# Reading a nanobody interface on a DUF4287 protein

The target is a DUF4287 domain-containing protein from Alphaproteobacteria. The site considered here combines helical surfaces with adjoining loops, and the binder is a 117-residue nanobody.

Target sequence, possibly one domain of the protein: MSFQAYLDTIQAKTGLDADALKAGADAAGLAIGGVLKPDVKAGQVVAWGKDELGLGHGHAMAVYALLSGQRKPGD

Starting nanobody: EVQLVESGGGLVQPGRSLTLSCAASGSISSSAVAGWYRQAPGKQRELVAAIIFSTTEYADSVKGRFTISRDNAKNSIYLQMNSLRPEDTALYYCARILYFTGEPDYWGQGTQVTVSS

All structures and outcomes here come from computational prediction and assessment of the interface, with nothing measured experimentally. Residues are numbered sequentially along each chain, without an antibody numbering scheme.

At the start, the nanobody's first binding loop, CDR1, hydrogen-bonds to target Lys13 and Leu53, while CDR2 rests on a nonpolar patch. CDR3 meets target residues between Ala12 and Ala23, and the framework reaches target Asp51 and Glu52. Each mutant is made from, and compared with, the best design so far, called the incumbent. Edits always refer to the binder.

## Ser31Pro

What happens when proline replaces a CDR1 serine?

The mutant ranks higher and becomes the incumbent. Neither residue keeps steady contact with the target. Elsewhere, binder Arg70 gains a hydrogen bond to the backbone of target Glu52, while binder Arg96 loses one to the backbone of target Lys13. Proline restricts backbone motion, so it may help indirectly by shaping the loop.

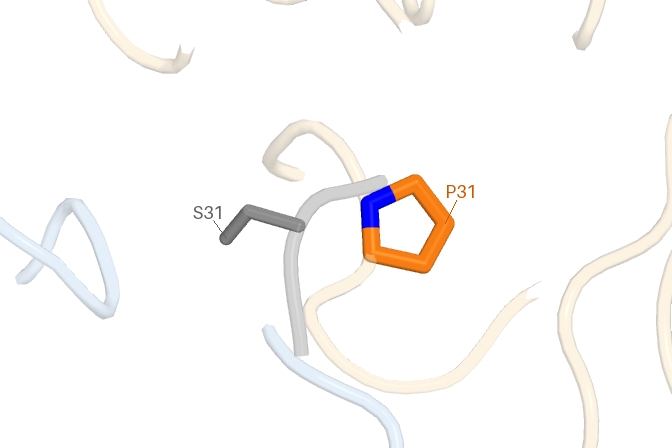
Ser31Pro is overlaid on the new pose, with the old side chain gray and the new one orange; target residues, blue in other close-ups, are too distant to appear. The close-ups each come from a single predicted structure, whose polar contacts are dashed; the text counts only contacts that most of the models share.

## Leu98Ile

Does it matter where this CDR3 side chain branches?

Predicted affinity is far lower with isoleucine. In the incumbent, Leu98 only grazes target Gly15, yet the mutant cannot be placed reliably on the target. So light a contact explains little, though branching nearer the backbone might disturb the loop.

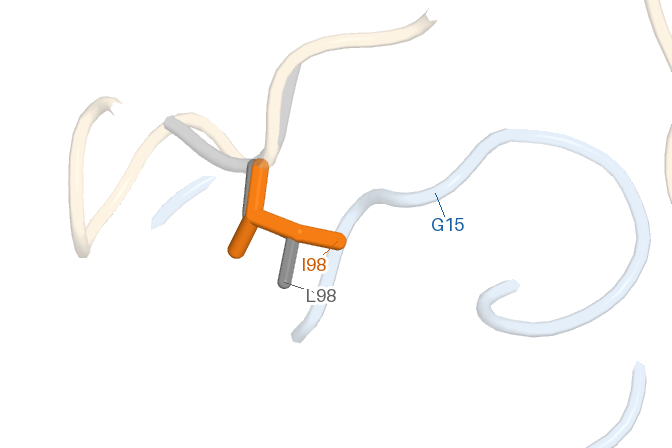
Leu98Ile is overlaid on the earlier pose beside target Gly15.

## Ser30Leu

How does a larger, nonpolar residue fare at binder position 30?

It makes a poorer predicted binder, so serine stays. Neither side chain touches the target consistently, but the bond from binder Arg70 to the backbone of target Glu52 disappears, suggesting an indirect effect.

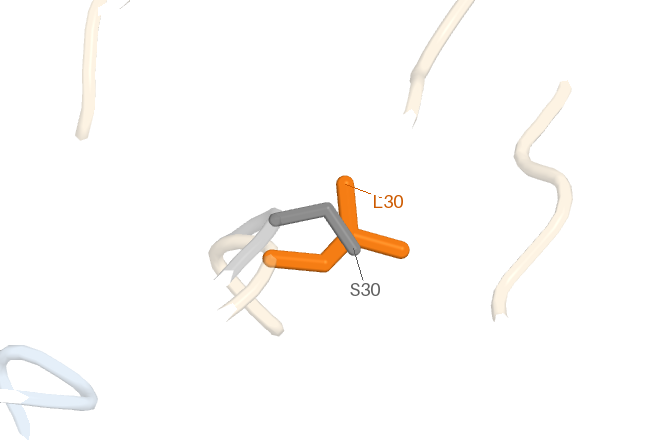
Ser30Leu is shown with no target residue near enough to draw.

## Arg96His

What follows from exchanging this CDR3 arginine for histidine?

The mutant ranks far lower. Binder Arg96 hydrogen-bonds to the backbone of target Ala12 and lies against target Thr14 and Gly15; with histidine, no dependable binding arrangement emerges. Histidine is shorter and mostly uncharged, so it probably cannot reproduce that reach.

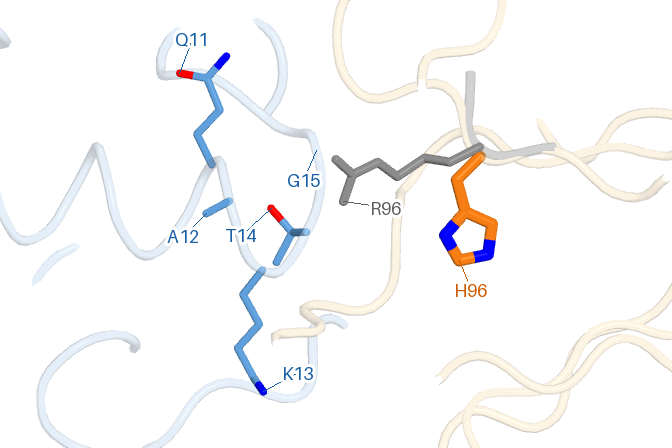
Arg96His is overlaid on the earlier pose beside target Gln11 through Gly15.

## Ile28Glu and Arg96Thr

How does an acidic CDR1 residue combine with threonine in CDR3?

The result is a far poorer predicted binder, with an uncertain position on the target. The edits replace both Ile28, which brushes target Ala12 and Lys13, and the arginine that bonds to the Ala12 backbone. Threonine may be too short, but the two effects cannot be separated.

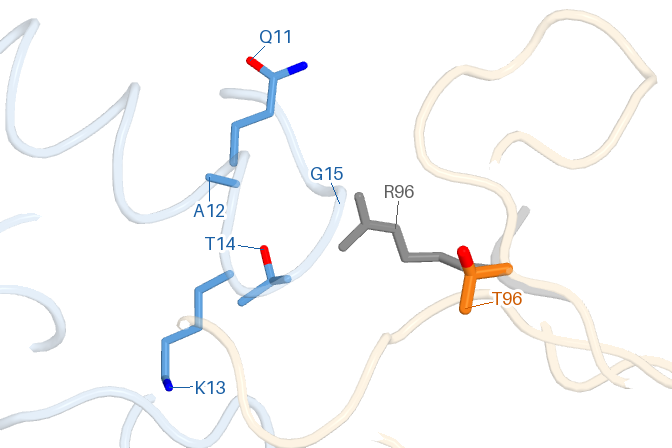
Arg96Thr is laid onto the earlier pose near target Gln11 through Gly15.

## Phe53Tyr

What does adding a hydroxyl to this CDR2 ring do?

Predicted affinity is much lower. Binder Phe53 nestles against target Leu16, Ala23, Gly24 and Ala27, whereas the tyrosine mutant has no convincing fit. This nonpolar patch likely offers a hydroxyl too little room or no hydrogen-bond partner.

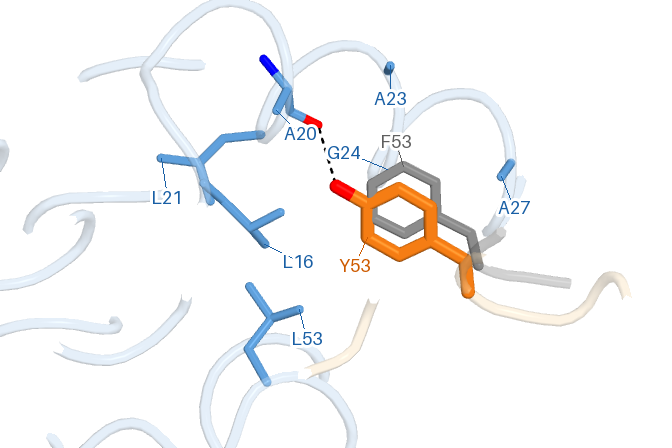
Phe53Tyr appears among target residues including Leu16, Ala23, Gly24 and Ala27.

## Ile28Asp and Ser54Glu

Where does a mutant with new negative charges in CDR1 and CDR2 rank?

It ranks far below the incumbent, and its placement is unresolved. Beforehand, binder Ile28 lightly touches target Ala12 and Lys13, and binder Ser54 skims target Ala27. Extra acids may be unwelcome near an already acidic site, although neither edit is tested alone.

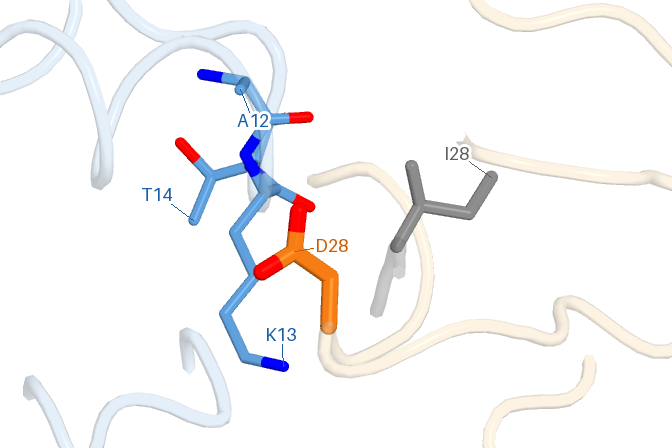
Ile28Asp is overlaid on the earlier pose near target Ala12, Lys13 and Thr14.

## Val33Lys and Phe100Tyr

What comes of pairing lysine in CDR1 with tyrosine in CDR3?

This is a much poorer predicted binder. Binder Val33 and Phe100 make glancing contact with target Leu16 and Asp17, respectively, but the mutant complex is too uncertain to read. A charge beside nonpolar Leu16 could be costly, and the tyrosine may contribute too.

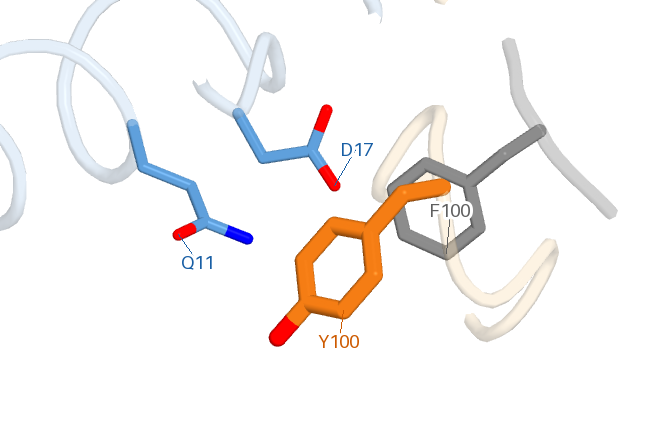
Phe100Tyr is shown with target Gln11 and Asp17.

## Arg96Gln

How does glutamine, a neutral hydrogen-bond donor, compare with arginine?

Predicted affinity is far lower, and no trustworthy pose emerges. Glutamine may lack the length or charge to engage the backbone of target Ala12 while lying along Thr14 and Gly15.

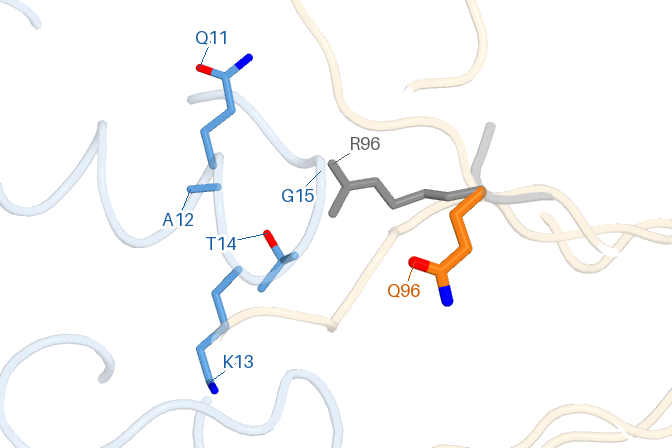
Arg96Gln is superimposed on the earlier pose beside target Gln11 through Gly15.

## Ala32Lys and Arg96Gln

What if CDR1 gains a positive charge as CDR3 loses one?

The mutant ranks much lower and cannot be docked with confidence. Binder Ala32 originally just reaches target Leu53. Lysine there does not rescue the loss of Arg96, which suggests that preserving net charge is not enough.

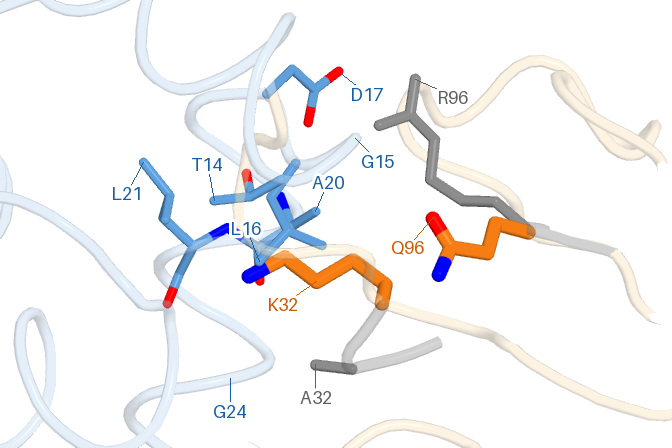
Arg96Gln and Ala32Lys are overlaid on the earlier pose near target residues including Thr14, Gly15 and Leu16.

## Ile28Val and Phe100Ile

How do two smaller nonpolar side chains fare?

They give a poorer predicted binder, so the incumbent still carries only Ser31Pro. Binder Ile100 sits more fully against target Asp17 than phenylalanine does. However, binder Val28 brushes target Lys13 without reaching Ala12, and binder Ser29 loses its backbone-to-backbone bond with Lys13. These losses may outweigh the added packing.

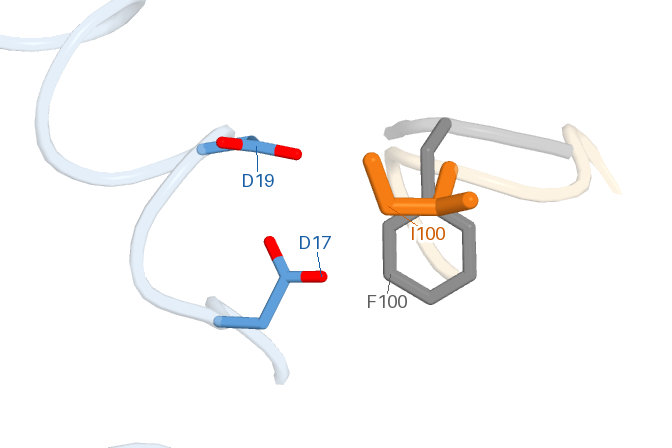
Phe100Ile is shown with target Asp17 and Asp19.

## Ser29Thr, Phe100Ser and Thr101Ser

What results from these three edits to small, hydroxyl-bearing residues?

Predicted affinity is far higher, and all three enter the incumbent. Binder Thr29 keeps serine's hydrogen bonds to the backbones of target Lys13 and Leu53, adds a bond to the Lys13 backbone, and presses against target Leu53 and Gly54. Its extra methyl group plausibly improves the fit.

Binder Ser100 hydrogen-bonds to target Asp17, which phenylalanine merely grazes; a hydroxyl is a natural partner for a carboxylate. Binder position 101 has no lasting contact before or after. The contacts point to positions 29 and 100, but no edit can be credited alone.

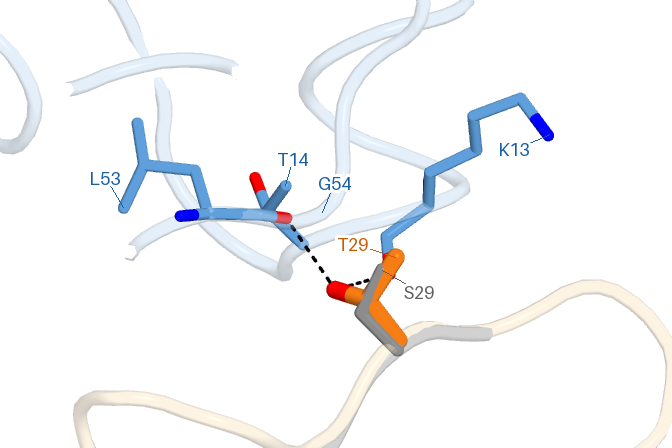
Ser29Thr is shown with target Lys13, Thr14, Leu53 and Gly54.

## Ser30Leu and Val33Ile

What does added nonpolar bulk at two CDR1 positions do?

The mutant is a better predicted binder, and both edits carry forward. Binder Ile33 rests against target Leu16, which valine scarcely reaches, and binder Tyr99 gains contact with target Asp19. Position 30 still has no steady partner. Since Ser30Leu alone ranks lower in an earlier background, Val33Ile is the likelier contributor, though it is not tested separately.

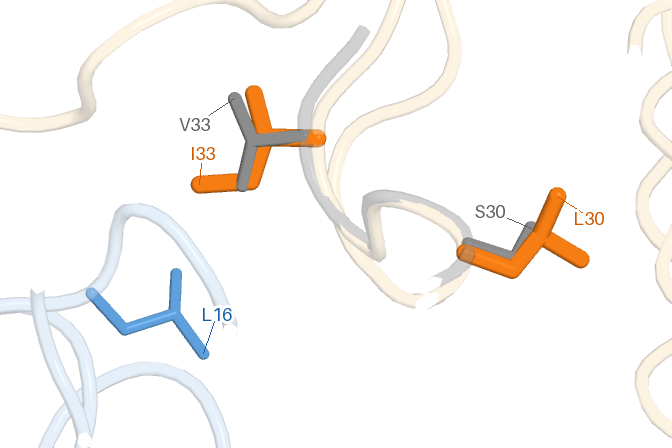
Val33Ile and Ser30Leu are shown with target Leu16.

## Thr29Lys, Phe53Asn and Arg96His

How does the design respond to an edit in each binding loop?

It ranks far lower, with no reliable binding geometry. The edits replace the residues that meet target Lys13 and Leu53, the patch around target Leu16, and the backbone of target Ala12. Arg96His is already costly alone, so the other edits' shares remain unknown.

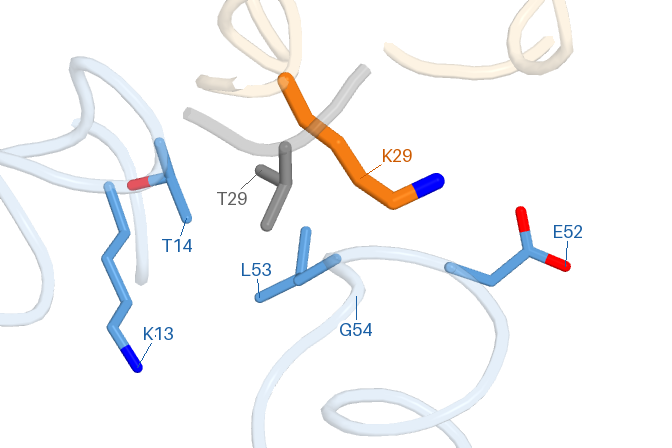
Thr29Lys is shown with target Lys13, Thr14, Glu52, Leu53 and Gly54.

## Phe53Met

How does a flexible nonpolar chain compare with the aromatic ring?

Methionine makes a far poorer predicted binder, whose placement is in doubt. Together with the tyrosine result, this suggests that target Leu16, Ala23, Gly24 and Ala27 favor both the flat shape and the nonpolar character of phenylalanine.

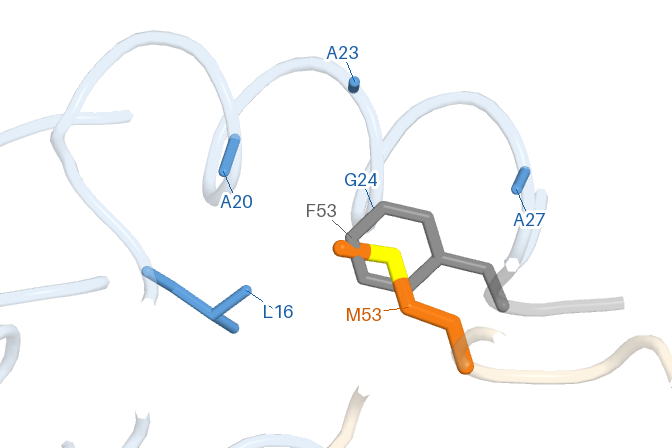
Phe53Met is shown with target Leu16, Ala20, Ala23, Gly24 and Ala27.

## Thr29Ser, Glu57Asn and Ser100Tyr

What happens when a methyl group and a charge go, and a ring arrives?

Predicted affinity is much lower, and the complex is poorly defined. In the incumbent, Thr29 fits against target Leu53 and Gly54, and Ser100 bonds to target Asp17, so either replacement could matter. Binder Glu57 has no steady target contact to lose.

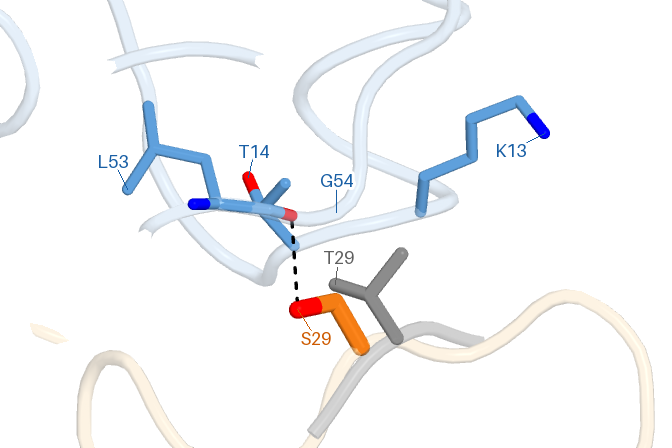
Thr29Ser appears beside target Lys13, Thr14, Leu53 and Gly54.

## Thr29Ser, Ile33Ser and Thr55Ser

Where does the mutant rank when three branched residues become serine?

It ranks far lower and yields no credible pose. Serine lacks the carbons that probably let binder Thr29 cover target Leu53 and Gly54, and binder Ile33 cover target Leu16. Binder Thr55 has no persistent contact, though its edit cannot be ruled out.

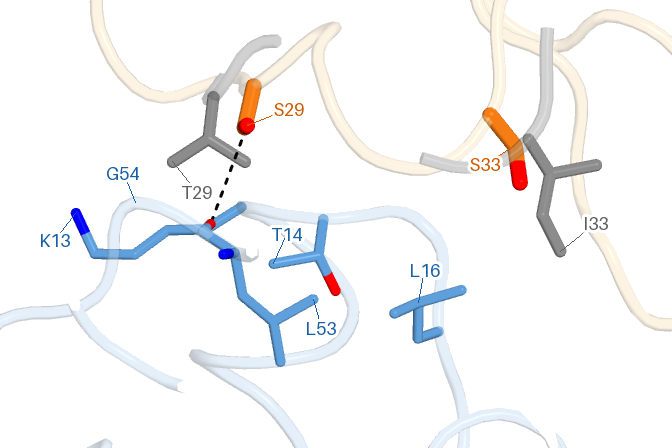
Thr29Ser and Ile33Ser are shown with target Lys13, Thr14, Leu16, Leu53 and Gly54.

## Ser100Tyr

What does tyrosine at binder position 100 do on its own?

The mutant is a far poorer predicted binder, so serine stays. The hydrogen bond to target Asp17 disappears, and tyrosine finds no stable contact. Binder Arg70 also loses its bond to the backbone of target Glu52. The ring probably carries the hydroxyl too far out to serve as serine's does.

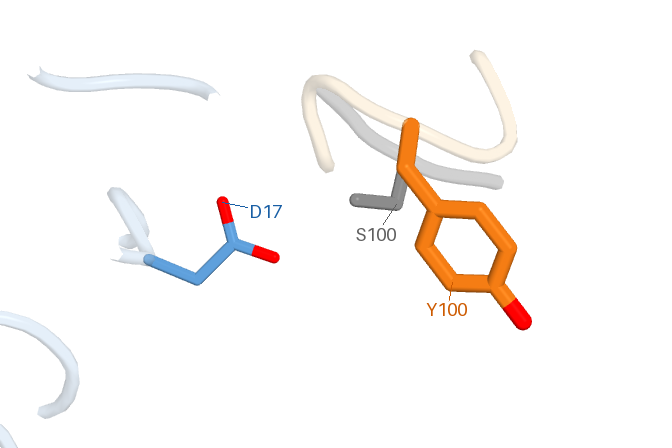
Ser100Tyr is shown with target Asp17.

## The best design and what the target favors

The best design carries Ser29Thr, Ser30Leu, Ser31Pro, Val33Ile, Phe100Ser and Thr101Ser. It ranks far higher than the start, and its interface is predicted with confidence.

Final nanobody: EVQLVESGGGLVQPGRSLTLSCAASGSITLPAIAGWYRQAPGKQRELVAAIIFSTTEYADSVKGRFTISRDNAKNSIYLQMNSLRPEDTALYYCARILYSSGEPDYWGQGTQVTVSS

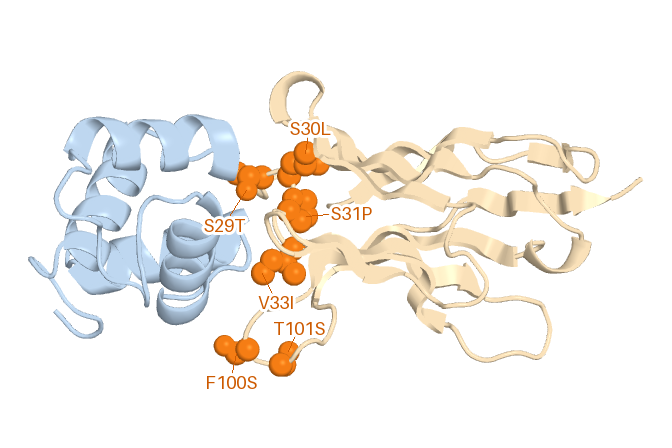
The final complex shows the target in pale blue and the binder in pale orange, with side chains that differ from the start as orange spheres.

The predictions favor closely fitted nonpolar side chains on the target surface from Leu16 to Ala27, supplied by binder Phe53, Ile33 and the ring of Tyr99, with binder Leu98 against target Gly15. They also favor hydrogen-bond donors of suitable length: long Arg96 for the backbone of target Ala12, compact Thr29 for the backbones of target Lys13 and Leu53, and small Ser100 for target Asp17. Framework Arg70 and Asn72, never edited here, engage the target's Asp51–Glu52 stretch, and binder Pro31 appears to help indirectly.

The predictions argue against shortening binder Arg96, putting tyrosine at position 100, or assuming that similar residues can replace Phe53 or Leu98. Less certainly, since the evidence comes from combined edits, they disfavor new charges in CDR1 and trimming positions 29 and 33 to serine.